# Side-chain changes in a minibinder against a rubrerythrin-domain protein

The target is a rubrerythrin diiron-binding domain-containing protein from Planctomycetota, or possibly one domain of it.

Target sequence: MENQYKLLFNEAIRVERNIASFYSLCATHFEDDRLFWQMLSEEEEHHAKILESGLELLLDQNLFPDAILDLDIKELQATNNKLEEKIAECRENVPDKREAYTYAIELEQASLEFFFQQTASKKADQKALKVFDNLIGFDKDHAKRIQDLIDTTKF

Starting minibinder, 69 residues: SKKLQKAVDDFFDELLVLYIEGTAKLQAIYEAGGKGESAQLKAQAAQNDKDFNDLVAKFKAKIAEVRAQ

In silico complex, binder last:
């Protein structure tokens, strides 16, 4: 049970830090939108810290519910593996701007879908998983802000 | 216990408020524009991080108090 939460949180922390890295590269590559991507990168680092602190406060204090999580992290692992390859490519070559911004929305949606799967079948009294509900909201906010940027950008 | 569950609920409620306020400050710097925005964003992000760490420390102490009772 506790190892399952640790595996889940560690993979979620990995995706948040990878997304932060990708946004930092977008800030480096796309000067007109540098401050936008710098801002979002800092916020994604904060998401990773939220997950780390949630893990520390809840797991180490045995405050996670006894609910069985859907531990199929393979989709998130595949997302992370693909994202790390994309990060390596973007360090070597400037990606297409429209493709990069569209991919950022796909990353936010993959992340929020992962967190949604963890909460979708839960009873209302499983408040210790509240961190995933918060992160769903944060990912939705990011997806909206990126879409607004796309809508106003001349590619 | 119910006291521990309340402390956890309060932590995530306060965390949500802190995150919303911190991101609003980042966005205000971004929207204002002007010289030095990158440094201002970095400084505000560092302050947001400090505020988050202070909140975590506060709730670690609170949980320890509740468990000692």
């Amino acid at each position: 049970m506790e190892n399952q939460y640790k595996l889940l949180f560690n993979e979620a922390i990995r995706v948040e830090r990878n997304i932060a890295s990708f946004y930092s590269l977008c800030a480096t590559h796309f000067e007109d939108d540098r401050l936008f991507w710098q801002m979002l990168s800092e916020e994604e680092e904060h998401h990773a810290k939220i997950l780390e602190s949630g893990l520390e406060l809840l797991l180490d204090q045995n405050l996670f519910p006894d609910a069985i999580l859907d531990l199929d992290i393979k989709e998130l692992q595949a997302t992370n593996n693909k994202l790390e390859e994309k990060i390596a490519e973007c360090r070597e070559n400037v990606p297409d701007k429209r493709e990069a911004y569209t991919y950022a929305i796909e990353l936010e949606q993959a992340s929020l879908e992962f967190f949604f799967q963890q909460t979708a079948s839960k009873k209302a009294d499983q408040k210790a998983l509240k961190v995933f509900d918060n992160l769903i909201g944060f990912d939705k906010d990011h997806a909206k802000r990126i879409q607004d940027l796309i809508d106003t950008t001349k590619f | 216990s119910k006291k521990l569950q309340k402390a956890v609920d309060d932590f995530f409620d306060e965390l949500l408020v802190l995150y919303i306020e911190g991101t609003a400050k980042l966005q205000a710097i971004y929207e204002a524009g002007g010289k030095g925005e990158s440094a201002q964003l970095k400084a505000q992000a560092a302050q947001n991080d400090k505020d988050f760490n202070d909140l975590v420390a506060k709730f670690k102490a609170k949980i320890a108090e509740v468990r000692a009772q």

The site is almost entirely helical. It runs from target L35, F36 and M39, past E43, H46, H47 and I50, to L57, L58 and the loop residue L63, and is flanked by target residues from K127 to R145. The binder lays two helices against it. All structures and outcomes here come from computation, not from experiment.

Each design modifies the baseline, the best design so far, which at first is the starting sequence. Residues belong to the binder unless identified as the target's.

Design 1. Grafting L41Q+D49L+F52R onto the baseline greatly loosens its predicted grip. On helix 2, position 41 leaves target L35 and Q38, and position 49 loses its salt bridge to target K49. F52 lay against target H46, K49, I50 and S53, whereas arginine makes polar links to target S53 and E56. These probably compensate poorly for the lost packing.

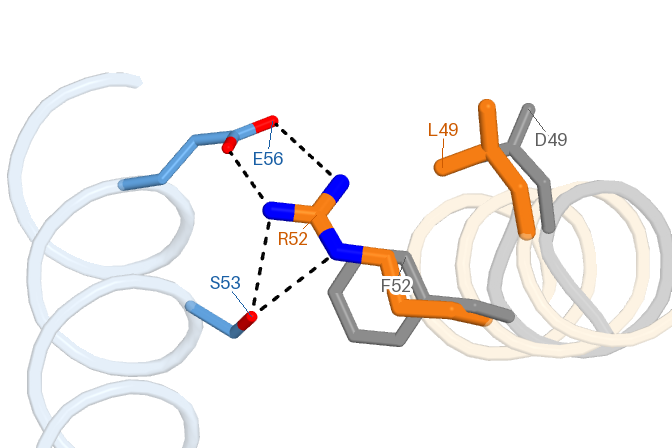
F52R and D49L near target S53 and E56, with the old binder laid onto the new pose; old side chains are gray, new ones orange and target residues blue. In every panel, a dashed line is a polar contact in that particular model; the text follows the consensus of the predictions, so the two can differ.

Design 2. With F11Y+L26S+L41F, the binder is predicted to bind about as before. Y11 keeps the contact with target L57 and adds a hydrogen bond to target S53, while S26 settles against target M39. F41 stays on target L35 and exchanges Q38 for M39, suggesting that this nonpolar patch accepts a ring.

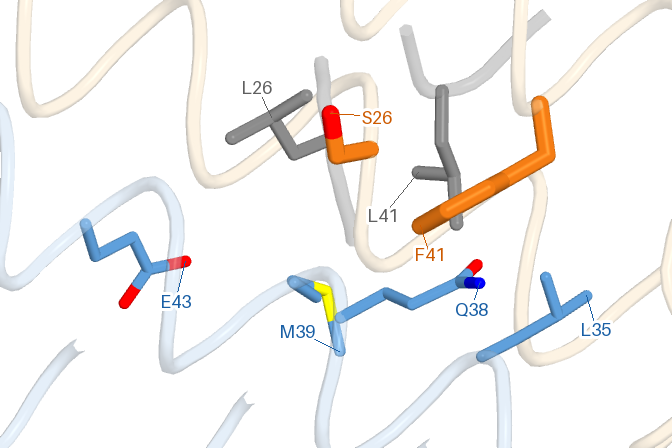
L41F and L26S beside target L35, Q38, M39 and E43.

Design 3. V8M+L15F appears to have little effect on modelled binding. Valine touches target L63, and the longer methionine also reaches target L57 and L58. F15 meets target I50 as leucine does. The wider hydrophobic contact brings no evident benefit.

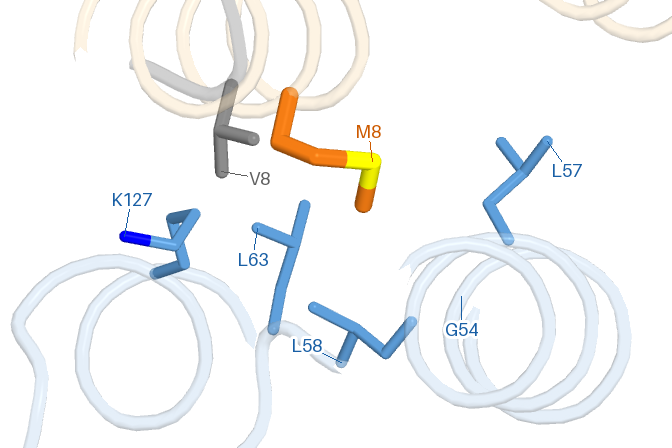
V8M among target L57, L58 and L63.

Design 4. D13M+L15F takes predicted binding far below the baseline. The binder cannot be placed reliably, so its new contacts are unknown. Methionine cannot form the salt bridge that D13 makes with target K130. Since L15F is tolerated in design 3, D13M or the combination is the likelier cause.

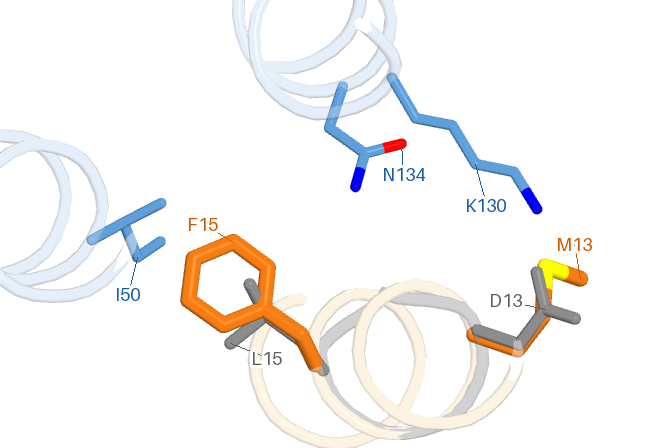
D13M and L15F laid onto the baseline pose, near target I50, K130 and N134.

Design 5. Adding Y30W+L41Q loosens the computed grip. Tryptophan keeps target L35 and M39 but loses the tyrosine's contact with target F36. Q41 again finds no lasting partner, and S38 loses its hydrogen bonding to target Q38. Either change could be responsible, as both give up nonpolar contact at this end of the site.

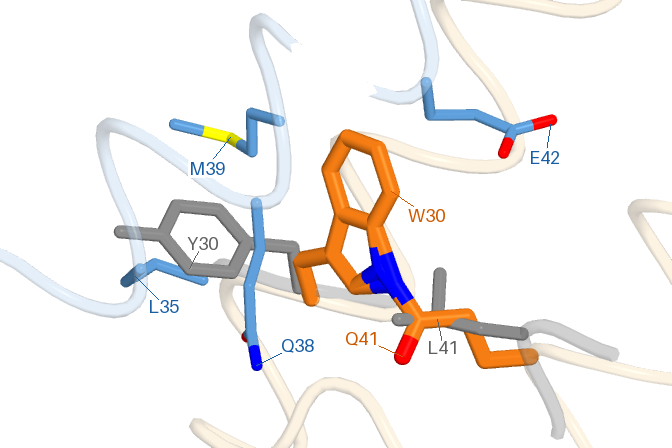
Y30W and L41Q near target L35, Q38, M39 and E42, with the old binder laid onto the new pose.

Design 6. Carrying L26F+L41V, the binder is expected to bind much as before. L26 only grazes target M39 and E43, while phenylalanine rests on both and on target E42. V41 preserves the contacts with target L35 and Q38, so a smaller hydrophobic side chain seems sufficient in this setting.

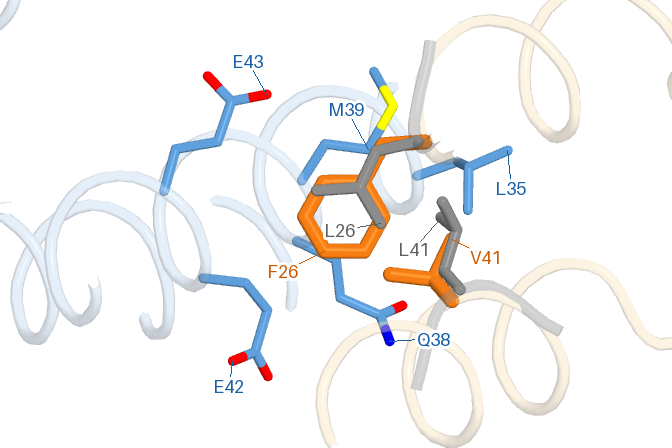
L41V and L26F beside target L35, Q38, M39, E42 and E43.

Design 7. F12R+D49P+R67M appears to impair predicted binding severely, and no dependable pose emerges. Arginine puts a charge where F12 meets target L58 and V131. Proline removes the charge that pairs with target K49 and may distort helix 2, while methionine cannot reproduce the hydrogen bonds from R67 to target Q61. Any of these could contribute.

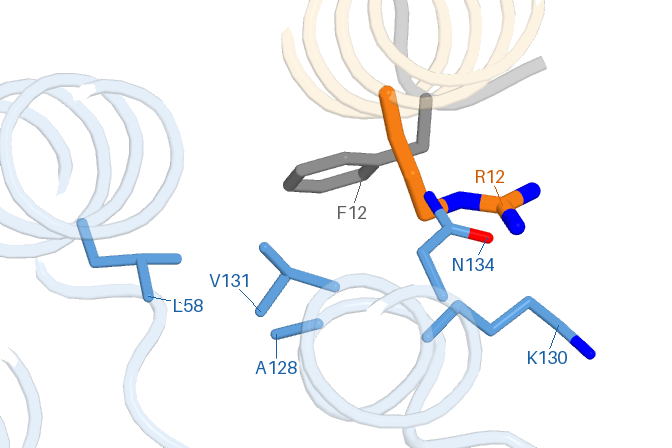
F12R near target L58, A128, K130 and V131.

Design 8. With D13F+Y19W on the binder, computed binding falls sharply, again without a trustworthy pose. The changes remove the acid that pairs with target K130 and enlarge the ring that sits among target H46, H47 and F138. Crowding at position 19 is plausible, as is a cost for a hydrophobic residue at 13.

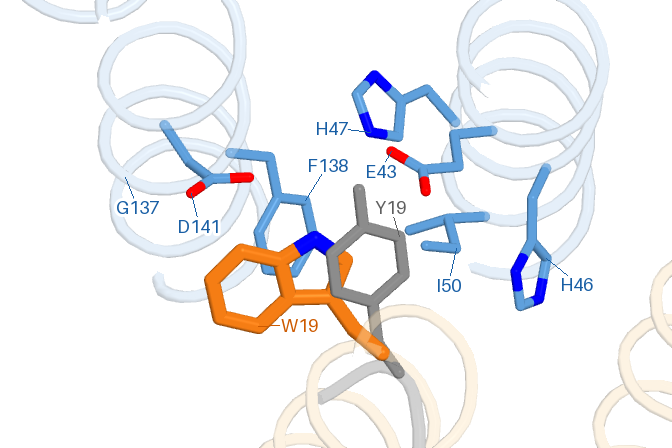
Y19W laid onto the baseline pose, among target H46, H47, I50 and F138.

Design 9. Grafting D9E+F12L onto the baseline leaves its predicted grip about the same. The longer E9 adds a salt bridge to the existing contact with target K127. L12 keeps target V131 but no longer reaches L58. Both changes may be neutral, or a gain may offset a loss.

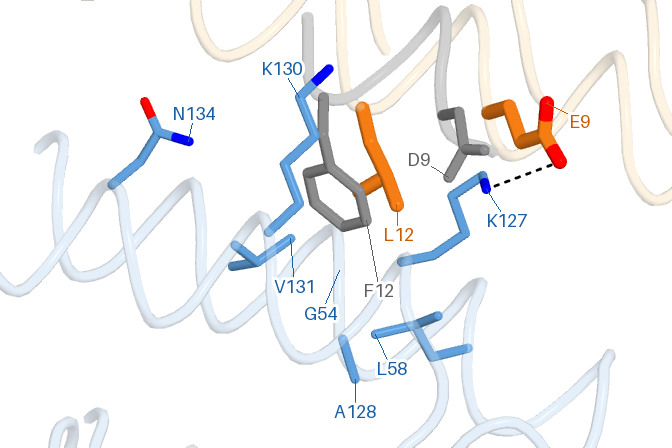
F12L and D9E near target L58, K127 and V131.

Design 10. With D13Q+Y19E, the binder is modelled to bind about as readily as before. Glutamate hydrogen-bonds to target H46 and H47 and still touches target F138, so position 19 seems not to require a ring. Q13 gives up the salt bridge to target K130, which suggests that losing it does not alone explain designs 4 and 8.

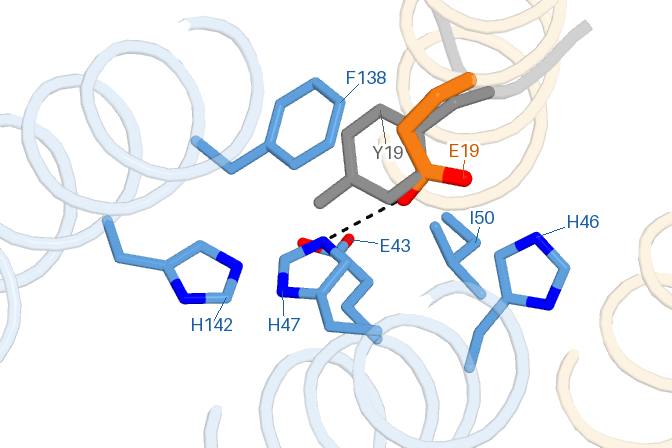
Y19E among target H46, H47 and F138.

Design 11. D9S+Y30L appears to impair computed binding greatly. Position 9 trades contact with target K127 for a hydrogen bond to target K130. Leucine at 30, like tryptophan, keeps target L35 and M39 but misses F36. The lost aromatic contact may matter, although D9S cannot be excluded.

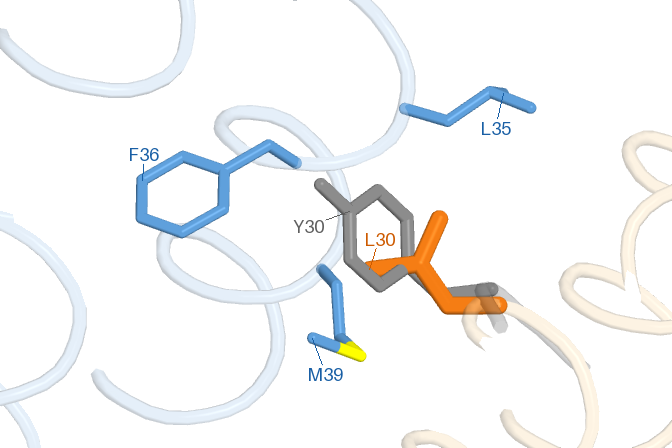
Y30L beside target L35, F36 and M39.

Design 12. Y19N+T23H+K42E lowers predicted binding relative to the baseline. N19 hydrogen-bonds to target H46 and touches F138. H23 keeps the threonine's contact with target E43, reaches target F138 and takes over the hydrogen bond to target H47. Position 42 only brushes target Q38 either way. These contacts do not explain the decline.

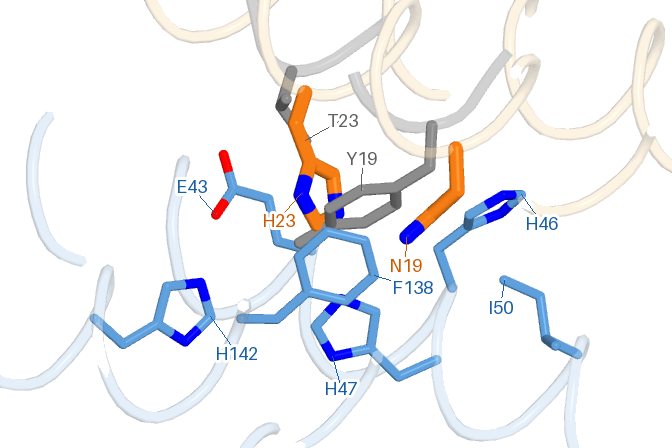
Y19N and T23H near target E43, H46, H47 and F138.

Design 13. Adding Y30F+A45N+K60W loosens the modelled grip considerably. F30 retains target L35, F36 and M39, and N45 stays against target E42. W60 lies on target E56, L57 and D60 but lacks the lysine's salt bridge to target E56, while D49 now sits near the like-charged target E42. Poorer electrostatics is one possible explanation.

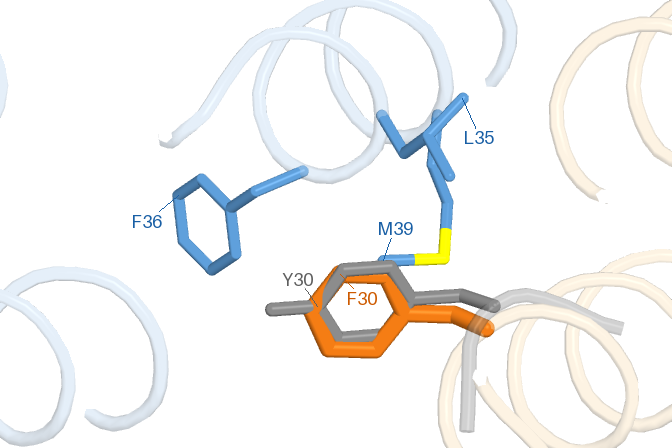
Y30F beside target L35, F36 and M39.

Design 14. Carrying D9Q+L41Y, the binder is predicted to bind much as before. Q9 leaves target K127 and only skims A128. Y41 rests on target L35 and M39, as phenylalanine does in design 2, again suggesting room for an aromatic side chain.

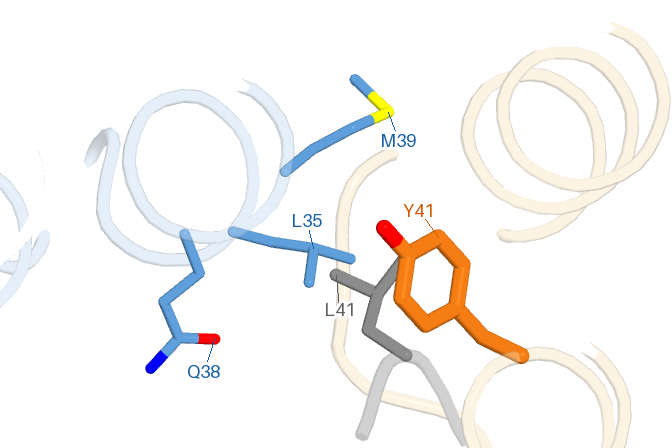
L41Y beside target L35, Q38 and M39.

Design 15. F12D+K60N appears to weaken predicted binding greatly. Aspartate abandons target L58 and V131 for K130, and N60 loses both target L57 and the salt bridge to target E56. Nearby, L4 and I63 lose target L63 and Q61, respectively. Both helices seem to lose their hold on this end of the site.

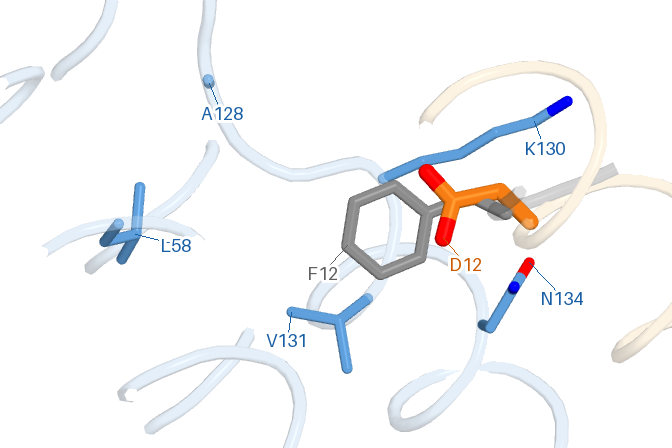
F12D near target L58, K130 and V131.

Design 16. With L4V+F12T on the binder, computed binding stays about level. V4 keeps target L63. Threonine, like aspartate, touches target K130 in place of L58 and V131. The packing of F12 thus seems dispensable, which points to the added charge or to K60N in design 15.

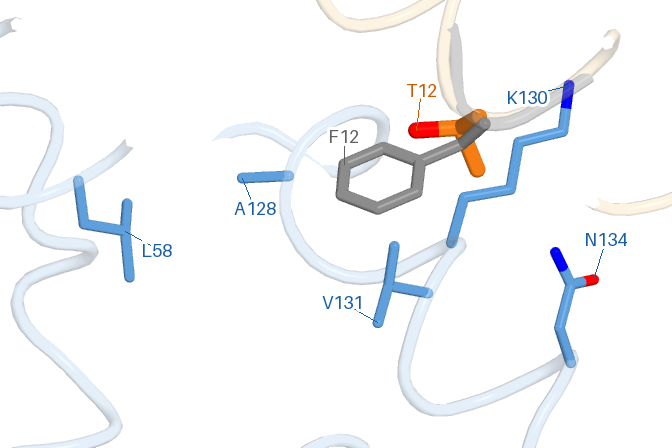
F12T near target L58, K130 and V131.

Design 17. Grafting Y19N+F59Y onto the baseline greatly improves its predicted grip, and this design becomes the new baseline. N19 leaves target H46 and H47 and lies against target I50 and F138. Y59 reaches target L57, where phenylalanine had no stable contact, and F11 and F12 gain target G54 and A128, respectively. The binder may be seating differently. Y19N also occurs in the poorer design 12, so the gain may depend on F59Y or on the pairing.

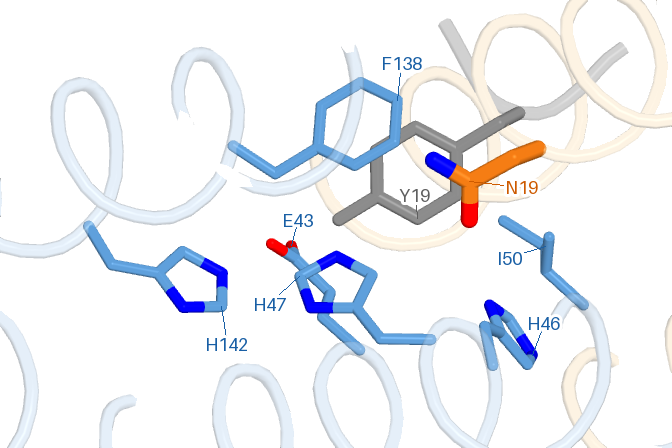
Y19N among target H46, H47, I50 and F138.

Design 18. With E37A+F52I+V56L added, the binder is predicted to bind more readily, and these changes are carried forward too. A37 keeps target L35 without placing a charge beside it. I52 retains target K49 and I50 but releases H46, while L56 adds target L57 to the valine's contacts with target S53 and E56. L16 shifts from target N134 and F138 to K130 and V131. A better nonpolar fit along helix 2 is plausible, though no single change can be credited.

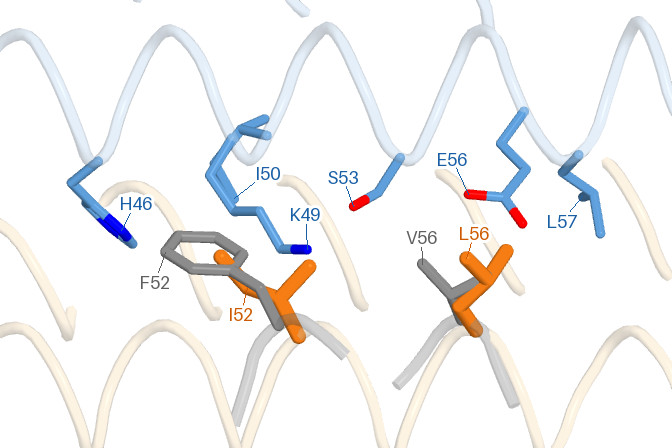
F52I and V56L along target H46, K49, I50, S53, E56 and L57.

Design 19. N19Y+A37L+L41V appears to impair modelled binding, so the baseline stands. The restored tyrosine regains target H47 and F138, but the backbone hydrogen bonds linking positions 18 and 19 to target H46 disappear. L37 still touches target L35, whereas V41 leaves target L35, Q38 and M39 for E42. Valine holds its place in design 6, so its fit probably depends on its neighbors.

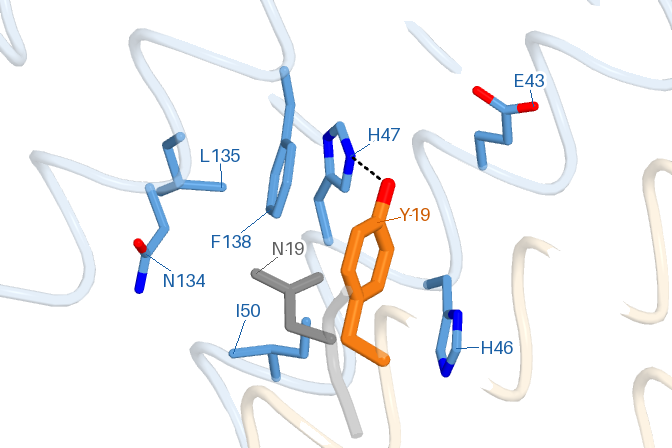
N19Y among target H46, H47, I50 and F138.

The best design overall is design 18. It carries Y19N+E37A+F52I+V56L+F59Y, has a confidently modelled interface and is predicted to bind far better than the start.

Final sequence: SKKLQKAVDDFFDELLVLNIEGTAKLQAIYEAGGKGASAQLKAQAAQNDKDINDLLAKYKAKIAEVRAQ

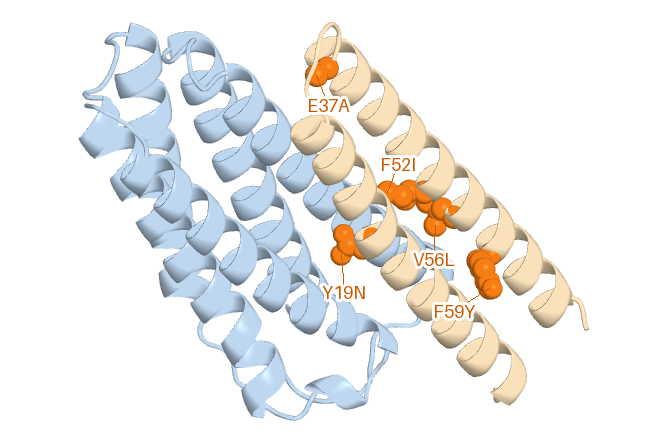
The whole final complex, with the target pale blue, the binder pale orange and side chains that differ from the start as orange spheres.

Against this target, the predictions favor a long nonpolar face bordered by polar contacts, although every preference is inferred from changes made in groups. On helix 1, F11, F12, L15 and L16 cover target I50, G54, L57, L58 and V131, and Y30 meets target L35, F36 and M39. Position 12 also accepts smaller uncharged residues. Near the target histidines, a small polar N19 is favored when accompanied by Y59, even though Y59 has no steady target contact in the final complex.

On helix 2, the predictions favor alanine at 37, a hydrophobic residue such as leucine at 41, and aliphatic residues at 52 and 56 against target I50 and L57. K60 supplies a positive charge for target E56, and R67 supplies hydrogen bonds for target Q61. The poorer predictions argue against charge at 12 or 52, hydrophobic residues at 13, tryptophan at 19, glutamine at 41, leucine or proline at 49, and replacing Y30 or K60.